# Side-chain changes in a minibinder against a nitrite reductase subunit

The target is an assimilatory nitrite reductase subunit from Haladaptataceae, or possibly one domain of it.

Target sequence: MGGRAEFPEGEGTMVEFDGREIAVFRSGDEFYAVENKCPHQGGPLSDGKVEETSVFCPWHGFEFDLTTGEHSHLGDLCVETYAAFVEDGTVYLSKE

Starting binder, 64 residues: PPSLKDFKNPRMRKSFEYFMENLRSGLSRGEKERRIREDLETLRGRIEDYPVYEDMLLRFLAQQ

A model of the two together, with the target as the first chain:
Amino acid sequence: MGGRAEFPEGEGTMVEFDGREIAVFRSGDEFYAVENKCPHQGGPLSDGKVEETSVFCPWHGFEFDLTTGEHSHLGDLCVETYAAFVEDGTVYLSKE
Amino acid sequence: PPSLKDFKNPRMRKSFEYFMENLRSGLSRGEKERRIREDLETLRGRIEDYPVYEDMLLRFLAQQ
Repeated sequence: MGGRAEFPEGEGTMVEFDGREIAVFRSGDEFYAVENKCPHQGGPLSDGKVEETSVFCPWHGFEFDLTTGEHSHLGDLCVETYAAFVEDGTVYLSKE
Repeated sequence: PPSLKDFKNPRMRKSFEYFMENLRSGLSRGEKERRIREDLETLRGRIEDYPVYEDMLLRFLAQQ
């Protein structure tokens, strides 16, 4: 999907994967990937604020756990997660 | 009047703070009102801090 250096610490990056918009986040040496559209009203999570393993949607501040895709308080809101890993300095995504 | 100190759930307080930052980022009053309405409709009856949350947002909107 792109070189490791293209994914800044603490910021989201929108990429296209398998015809979908995916938000990729870097925290230290870990990468997290979730569906880019917030399930509330469609705000782009790639533009959201990241704190540790959470992202806050830029439109309404809804918090999602990047490791599980779950909203912090509303159990019926979640985003699909994707595996993100680095090989030879390049970040790859997979559906698992 | 209610303030950030009156939130009982610190994660909900953090979401509120970030939402306020976004509301102050140059949105028109109409856009602020729309986003506040959408947010309150979603959260009504579903969070413990709703009265504080709602009061602070509506007071903010009234000053815009």

The site spans target strands carrying Lys49, Glu51, Phe56 and Glu63, and loops around His40, Pro58 to His60, and His71 to Asp76. All structures and shifts in binding described here came from computation, without experimental confirmation.

## F19R

F19R, in binder helix 1, was a predicted loss. Phe19 had packed against the target's Trp59 and His60, whereas the variant could not be placed reliably. A flexible, charged chain is probably a poor substitute for a ring on this aromatic patch.

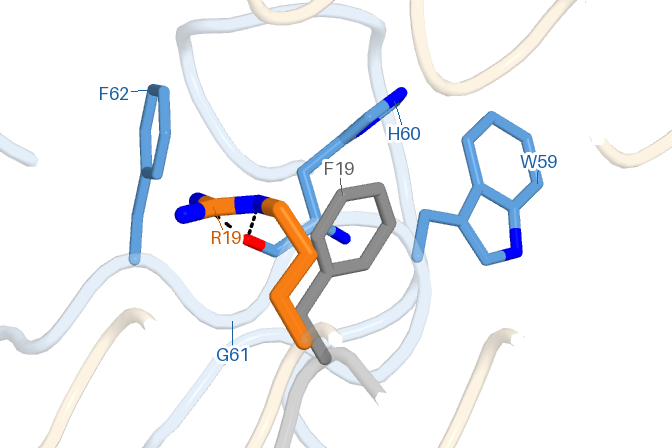
F19R beside target Trp59 and His60, with the old side chain gray, the new one orange and target residues blue. Only one of the repeated predictions is pictured each time, with dashes for its possible hydrogen bonds; the text counts only contacts that most of the models share.

## R11L

With R11L, in helix 1, the modelled interface deteriorated. Arg11 had formed a salt bridge with the target's Glu63. The variant's pose was uncertain, but leucine offers a carboxylate neither charge nor a hydrogen bond, which may explain the loss.

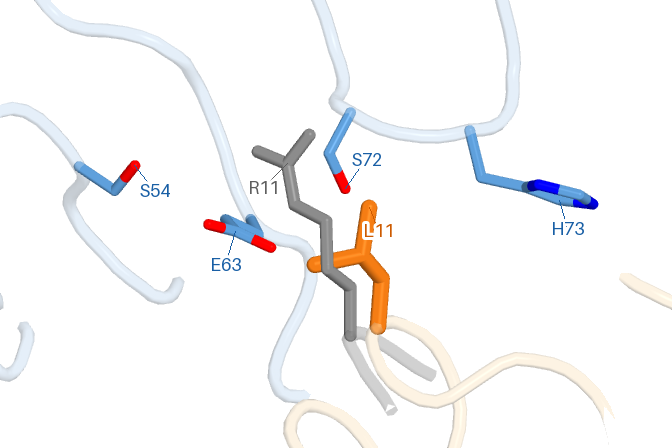
R11L near target Glu63, Ser72 and His73.

## K14V and Y53N

Together, K14V in helix 1 and Y53N in helix 3 ranked lower. Lys14 had paired with the target's Glu51 and lain against Phe56, while Tyr53 only grazed His60. No dependable pose emerged. Losing the salt bridge is the likelier cause, though neither change was tested alone.

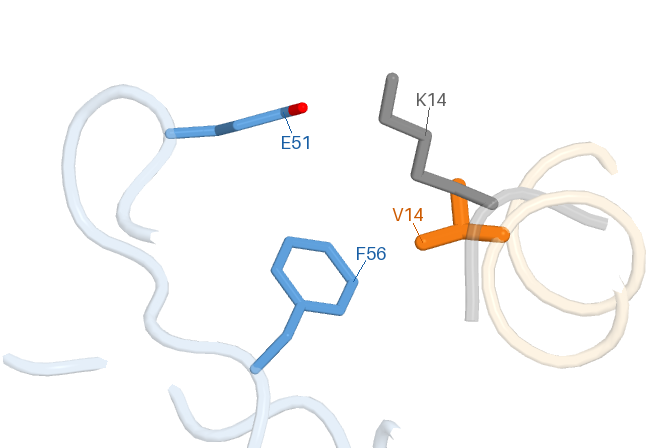
K14V near target Glu51 and Phe56, with the variant overlaid on the earlier design's pose.

## S15N

S15N, in helix 1, left predicted affinity about level. Ser15 had hydrogen-bonded to the target's Gly61 backbone. Asparagine kept that bond, packed on Gly61 and also bonded to the His60 backbone, while binder Glu21 paired with target Lys49. The extra contacts brought no clear benefit, so serine stayed.

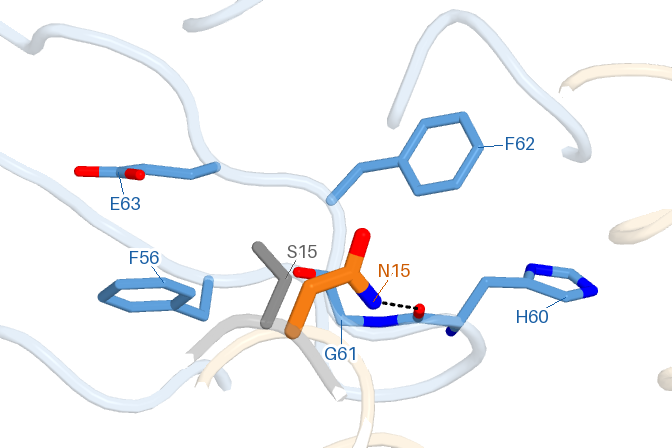
S15N beside target His60 and Gly61.

## N22R

N22R, in helix 1, produced a large predicted gain and became the best design so far. Like asparagine, arginine packed on the target's Pro58 and hydrogen-bonded to its backbone. Elsewhere, binder Tyr18 gained packing on Pro58, and binder Arg11 on Ser72. The longer chain may have let the helix settle better, since its own contacts do not explain the gain.

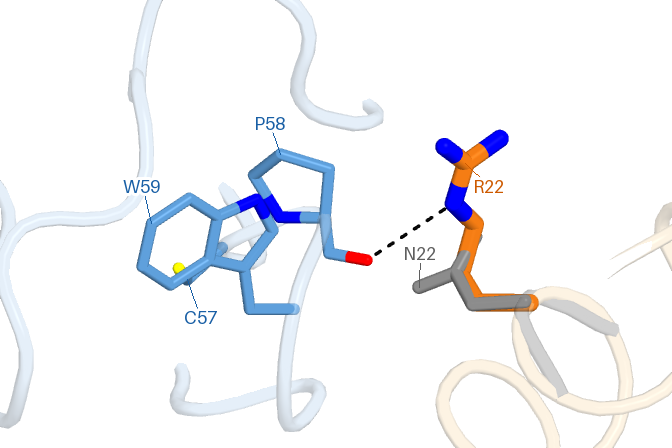
N22R near target Cys57, Pro58 and Trp59.

## R35L

Predicted affinity fell sharply with R35L, in helix 2. Arg35 had lain against the target's Trp59, but leucine packed on His60 instead. Binder Tyr18 and Arg22 both lost their packing on Pro58, and Tyr18 switched its hydrogen bond from the Lys49 backbone to Glu51. Arginine's cationic group may suit the tryptophan ring better than a purely hydrophobic chain does.

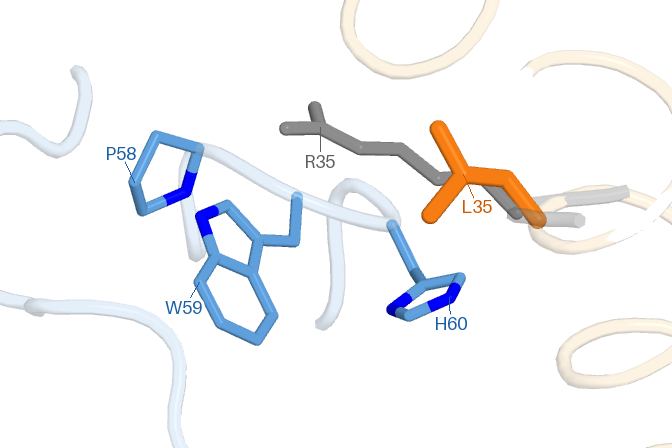
R35L near target Pro58, Trp59 and His60.

## F19M and R22F

The helix 1 pair F19M and R22F ranked far lower. Met19 touched the target's His60 but no longer Trp59. Phe22 packed on Lys49, Cys57 and Pro58, yet its ring could not replace arginine's hydrogen bond to the Pro58 backbone. Binder Tyr18 again shifted toward Glu51. Either change could have been responsible.

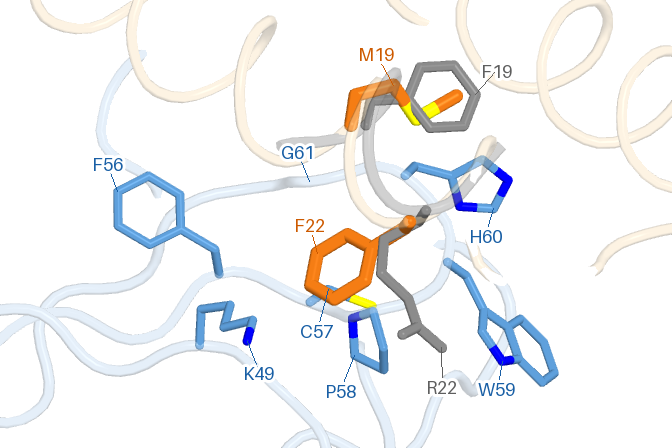
R22F and F19M near target Lys49, Pro58, Trp59 and His60.

## F19S and R35V

Combining F19S in helix 1 with R35V in helix 2 caused a large predicted loss. Ser19 reached only the target's His60, and Val35 scarcely met Trp59 or His60. Binder Arg22 gained a bond to the Trp59 backbone, but shrinking both residues that covered its ring probably cost more.

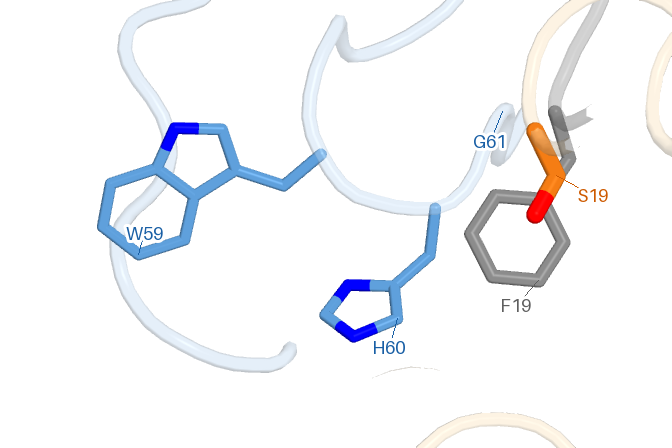
F19S beside target Trp59, His60 and Gly61.

## Y18F

Y18F, in helix 1, was predicted to weaken binding greatly. Phenylalanine still packed on the target's Lys49 and Phe56, but the hydrogen bond to the Lys49 backbone and the Pro58 contact disappeared. Binder Arg22 also lost its bond to Pro58. Since only a hydroxyl was removed, that group appears to help position this stretch of helix.

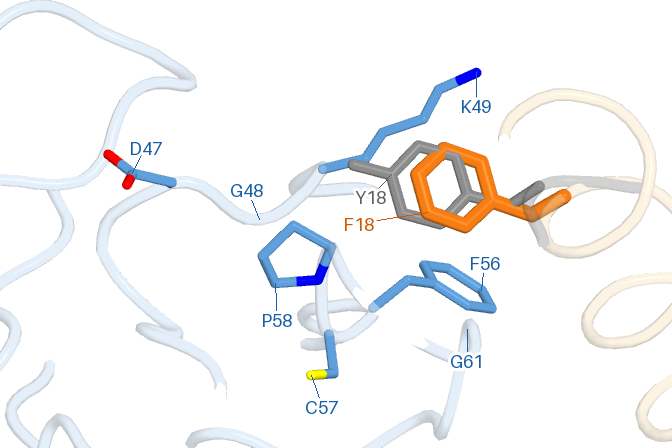
Y18F near target Lys49, Phe56 and Pro58.

## E38S

The modelled interface deteriorated badly with E38S, in helix 2. Glu38 had packed on the target's Gln41 and His60 and hydrogen-bonded to His60. Serine bonded to His40 and Gln41 instead. Those new bonds apparently could not replace the longer, acidic chain's hold on His60.

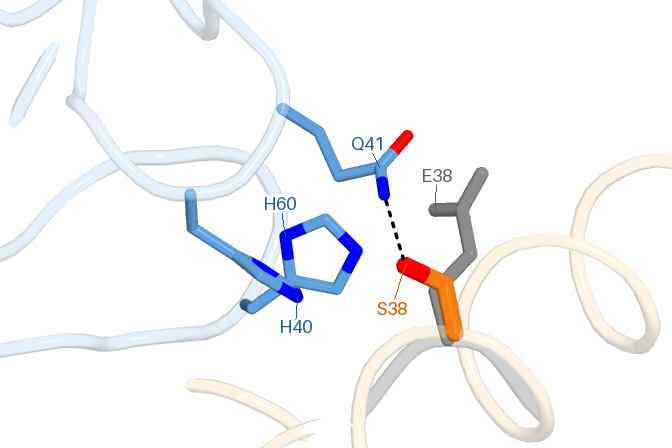
E38S near target His40, Gln41 and His60.

## R35W

R35W, in helix 2, ranked much lower. Tryptophan packed on the target's Trp59 as arginine had, and the only contact lost was between binder Arg11 and target Ser72. That hardly explains so large a drop, though arginine's charge or flexibility may have mattered.

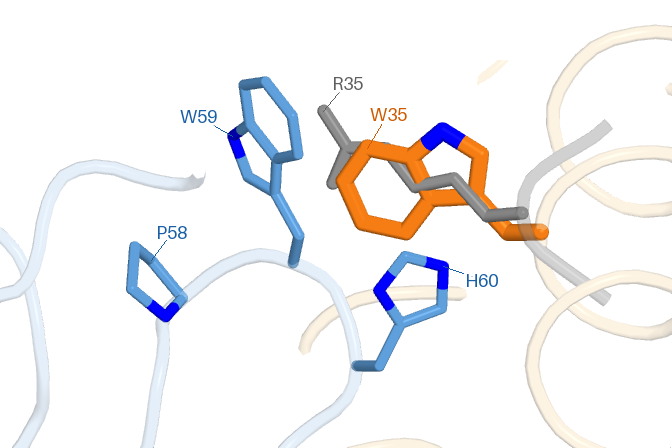
R35W beside target Pro58, Trp59 and His60.

## D39N

Predicted affinity rose with D39N, in helix 2, and the change was carried forward. Aspartate had simply packed against the target's His60, whereas asparagine hydrogen-bonded to its backbone. An amide can donate to a backbone carbonyl and a carboxylate cannot, a plausible source of the gain. Binder Ser15 also picked up Phe56, while Arg11 left Ser72.

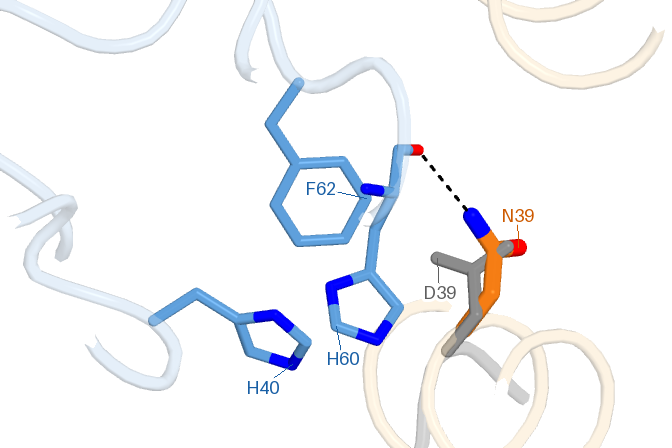
D39N near target His40, His60 and Phe62.

## R11H

R11H, in helix 1, improved the modelled interface and joined the best design so far. Histidine traded the salt bridge with the target's Glu63 for a hydrogen bond and packed on Ser72. Binder Ile47 gained contact with His73, while Ser15 lost Phe56. Given the leucine result, this position seemed to need a polar partner for Glu63, though not necessarily a charged one.

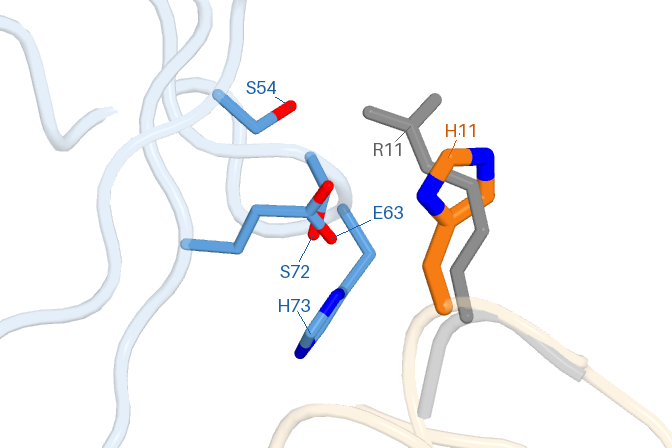
R11H near target Glu63, Ser72 and His73.

## E38F

E38F, in helix 2, brought a steep predicted loss. The ring packed on the target's His40 and Gln41 but gave up His60, despite new contacts from binder Asn9 to His73 and Asn39 to His60. As with serine, losing glutamate's bond to His60 was the likely cost.

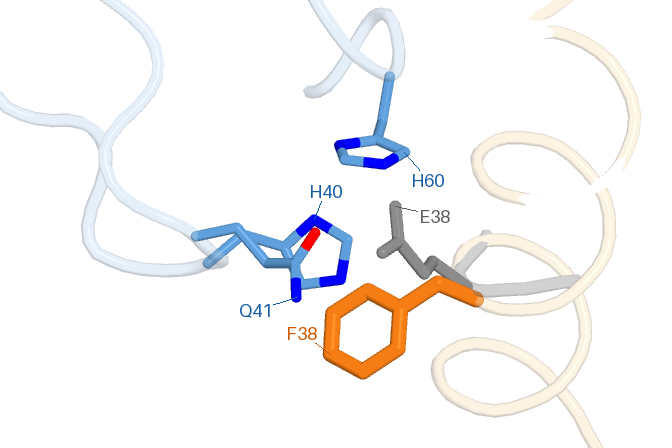
E38F beside target His40, Gln41 and His60.

## R35Y and I47A

R35Y in helix 2, with I47A in the following loop, was predicted to weaken binding. Tyr35 kept the packing on the target's Trp59, while Ala47 all but lost isoleucine's contact with His73. Binder Tyr18 and Arg22 lost their backbone bonds to Lys49 and Pro58. The two changes' effects could not be separated.

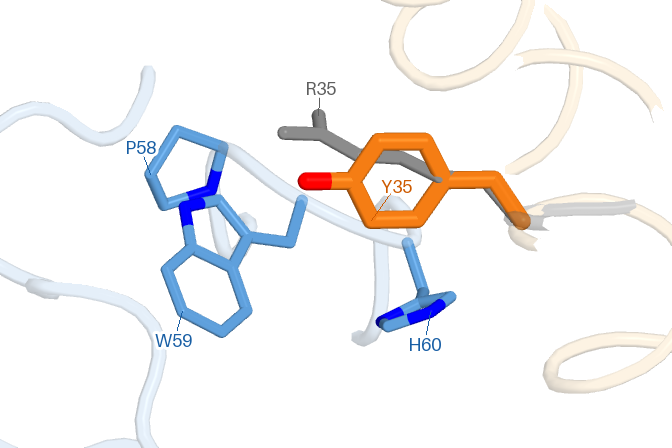
R35Y near target Pro58, Trp59 and His60.

## I47Y

The loop change I47Y ranked lower. Tyrosine packed on the target's His73 just as isoleucine had, so the larger ring found no new partner. The contacts left the decline unexplained.

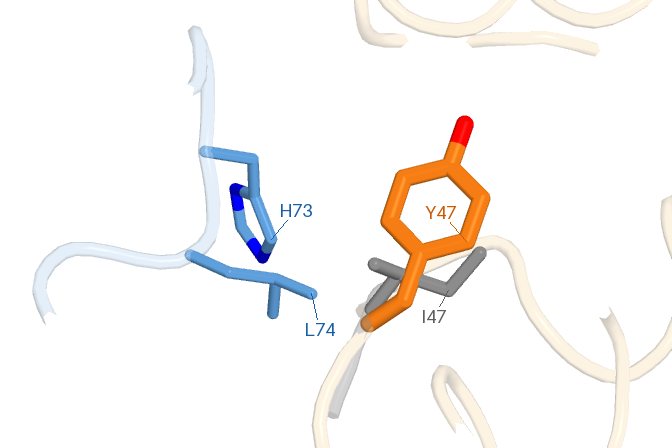
I47Y beside target His73 and Leu74.

## P2F and M12F

P2F, in the N-terminal loop, and M12F, in helix 1, gave a predicted gain, and both were kept. Position 2 made no stable target contact before or after. Met12 had by then only brushed the target's His73, whereas Phe12 packed on both His71 and His73, and binder Ile47 lost its His73 contact. Ring packing against the histidines is a plausible explanation, but M12F was never tested alone.

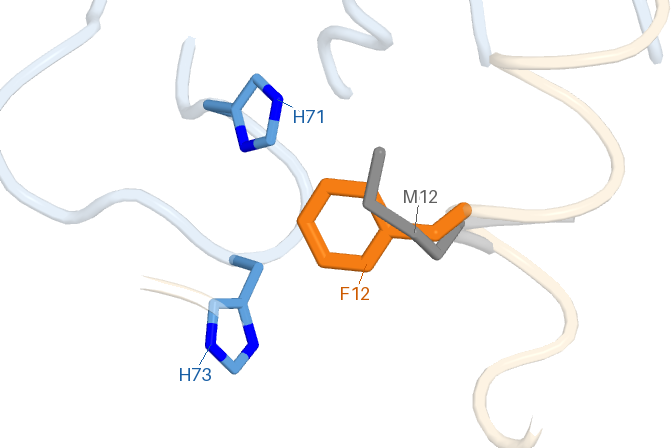
M12F beside target His71 and His73.

## E38F

Tried on this updated binder, E38F again lowered predicted affinity. The helix 2 phenylalanine touched only the target's Gln41, losing both the packing and the hydrogen bond that glutamate made with His60.

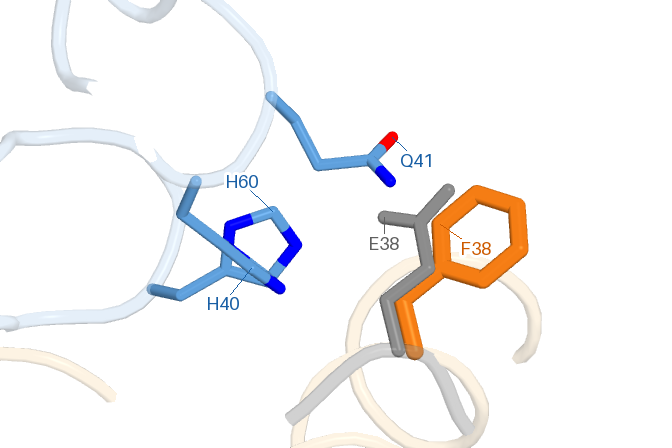
E38F near target His40, Gln41 and His60.

## What this target wants from a binder

The best design overall carried P2F, R11H, M12F, N22R and D39N. It ranked far higher than the start, with a confidently modelled interface.

Final sequence: PFSLKDFKNPHFRKSFEYFMERLRSGLSRGEKERRIRENLETLRGRIEDYPVYEDMLLRFLAQQ

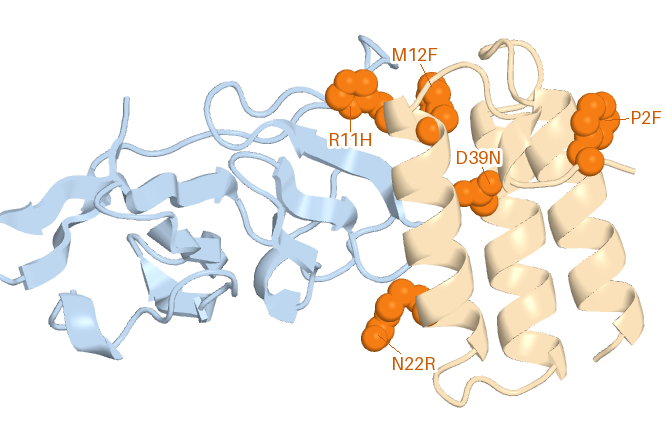
The final complex, with the target pale blue, the binder pale orange and side chains that differ from the start as orange spheres.

The predictions favored surrounding the target's Pro58 to His60 loop with both packing and hydrogen bonds. On the binder, that meant an aromatic Phe19 against Trp59 and His60, long arginines at 22 and 35 for Pro58 and Trp59, an acidic Glu38 for His60, and an amide at 39 for the His60 backbone. In the final model, Arg35 also bonded to the Trp59 backbone.

Along helix 1, they favored Tyr18 with its hydroxyl, a polar His11 for target Glu63, and a small polar residue at 15 for the Gly61 backbone. Lys14 opposite Glu51 and Phe12 against His71 and His73 also looked useful, though both were judged only in paired changes. Binder Thr42, Leu43 and Arg46 contacted the target's His40, Phe62, Leu74 and Asp76 between them, but were never varied.

The predictions argued against replacing Phe19 with arginine or stripping polar groups from binder positions 11, 18, 35 and 38. Added bulk at 35, 38 or 47 did not help, and new contacts seldom compensated for losing an established hydrogen bond.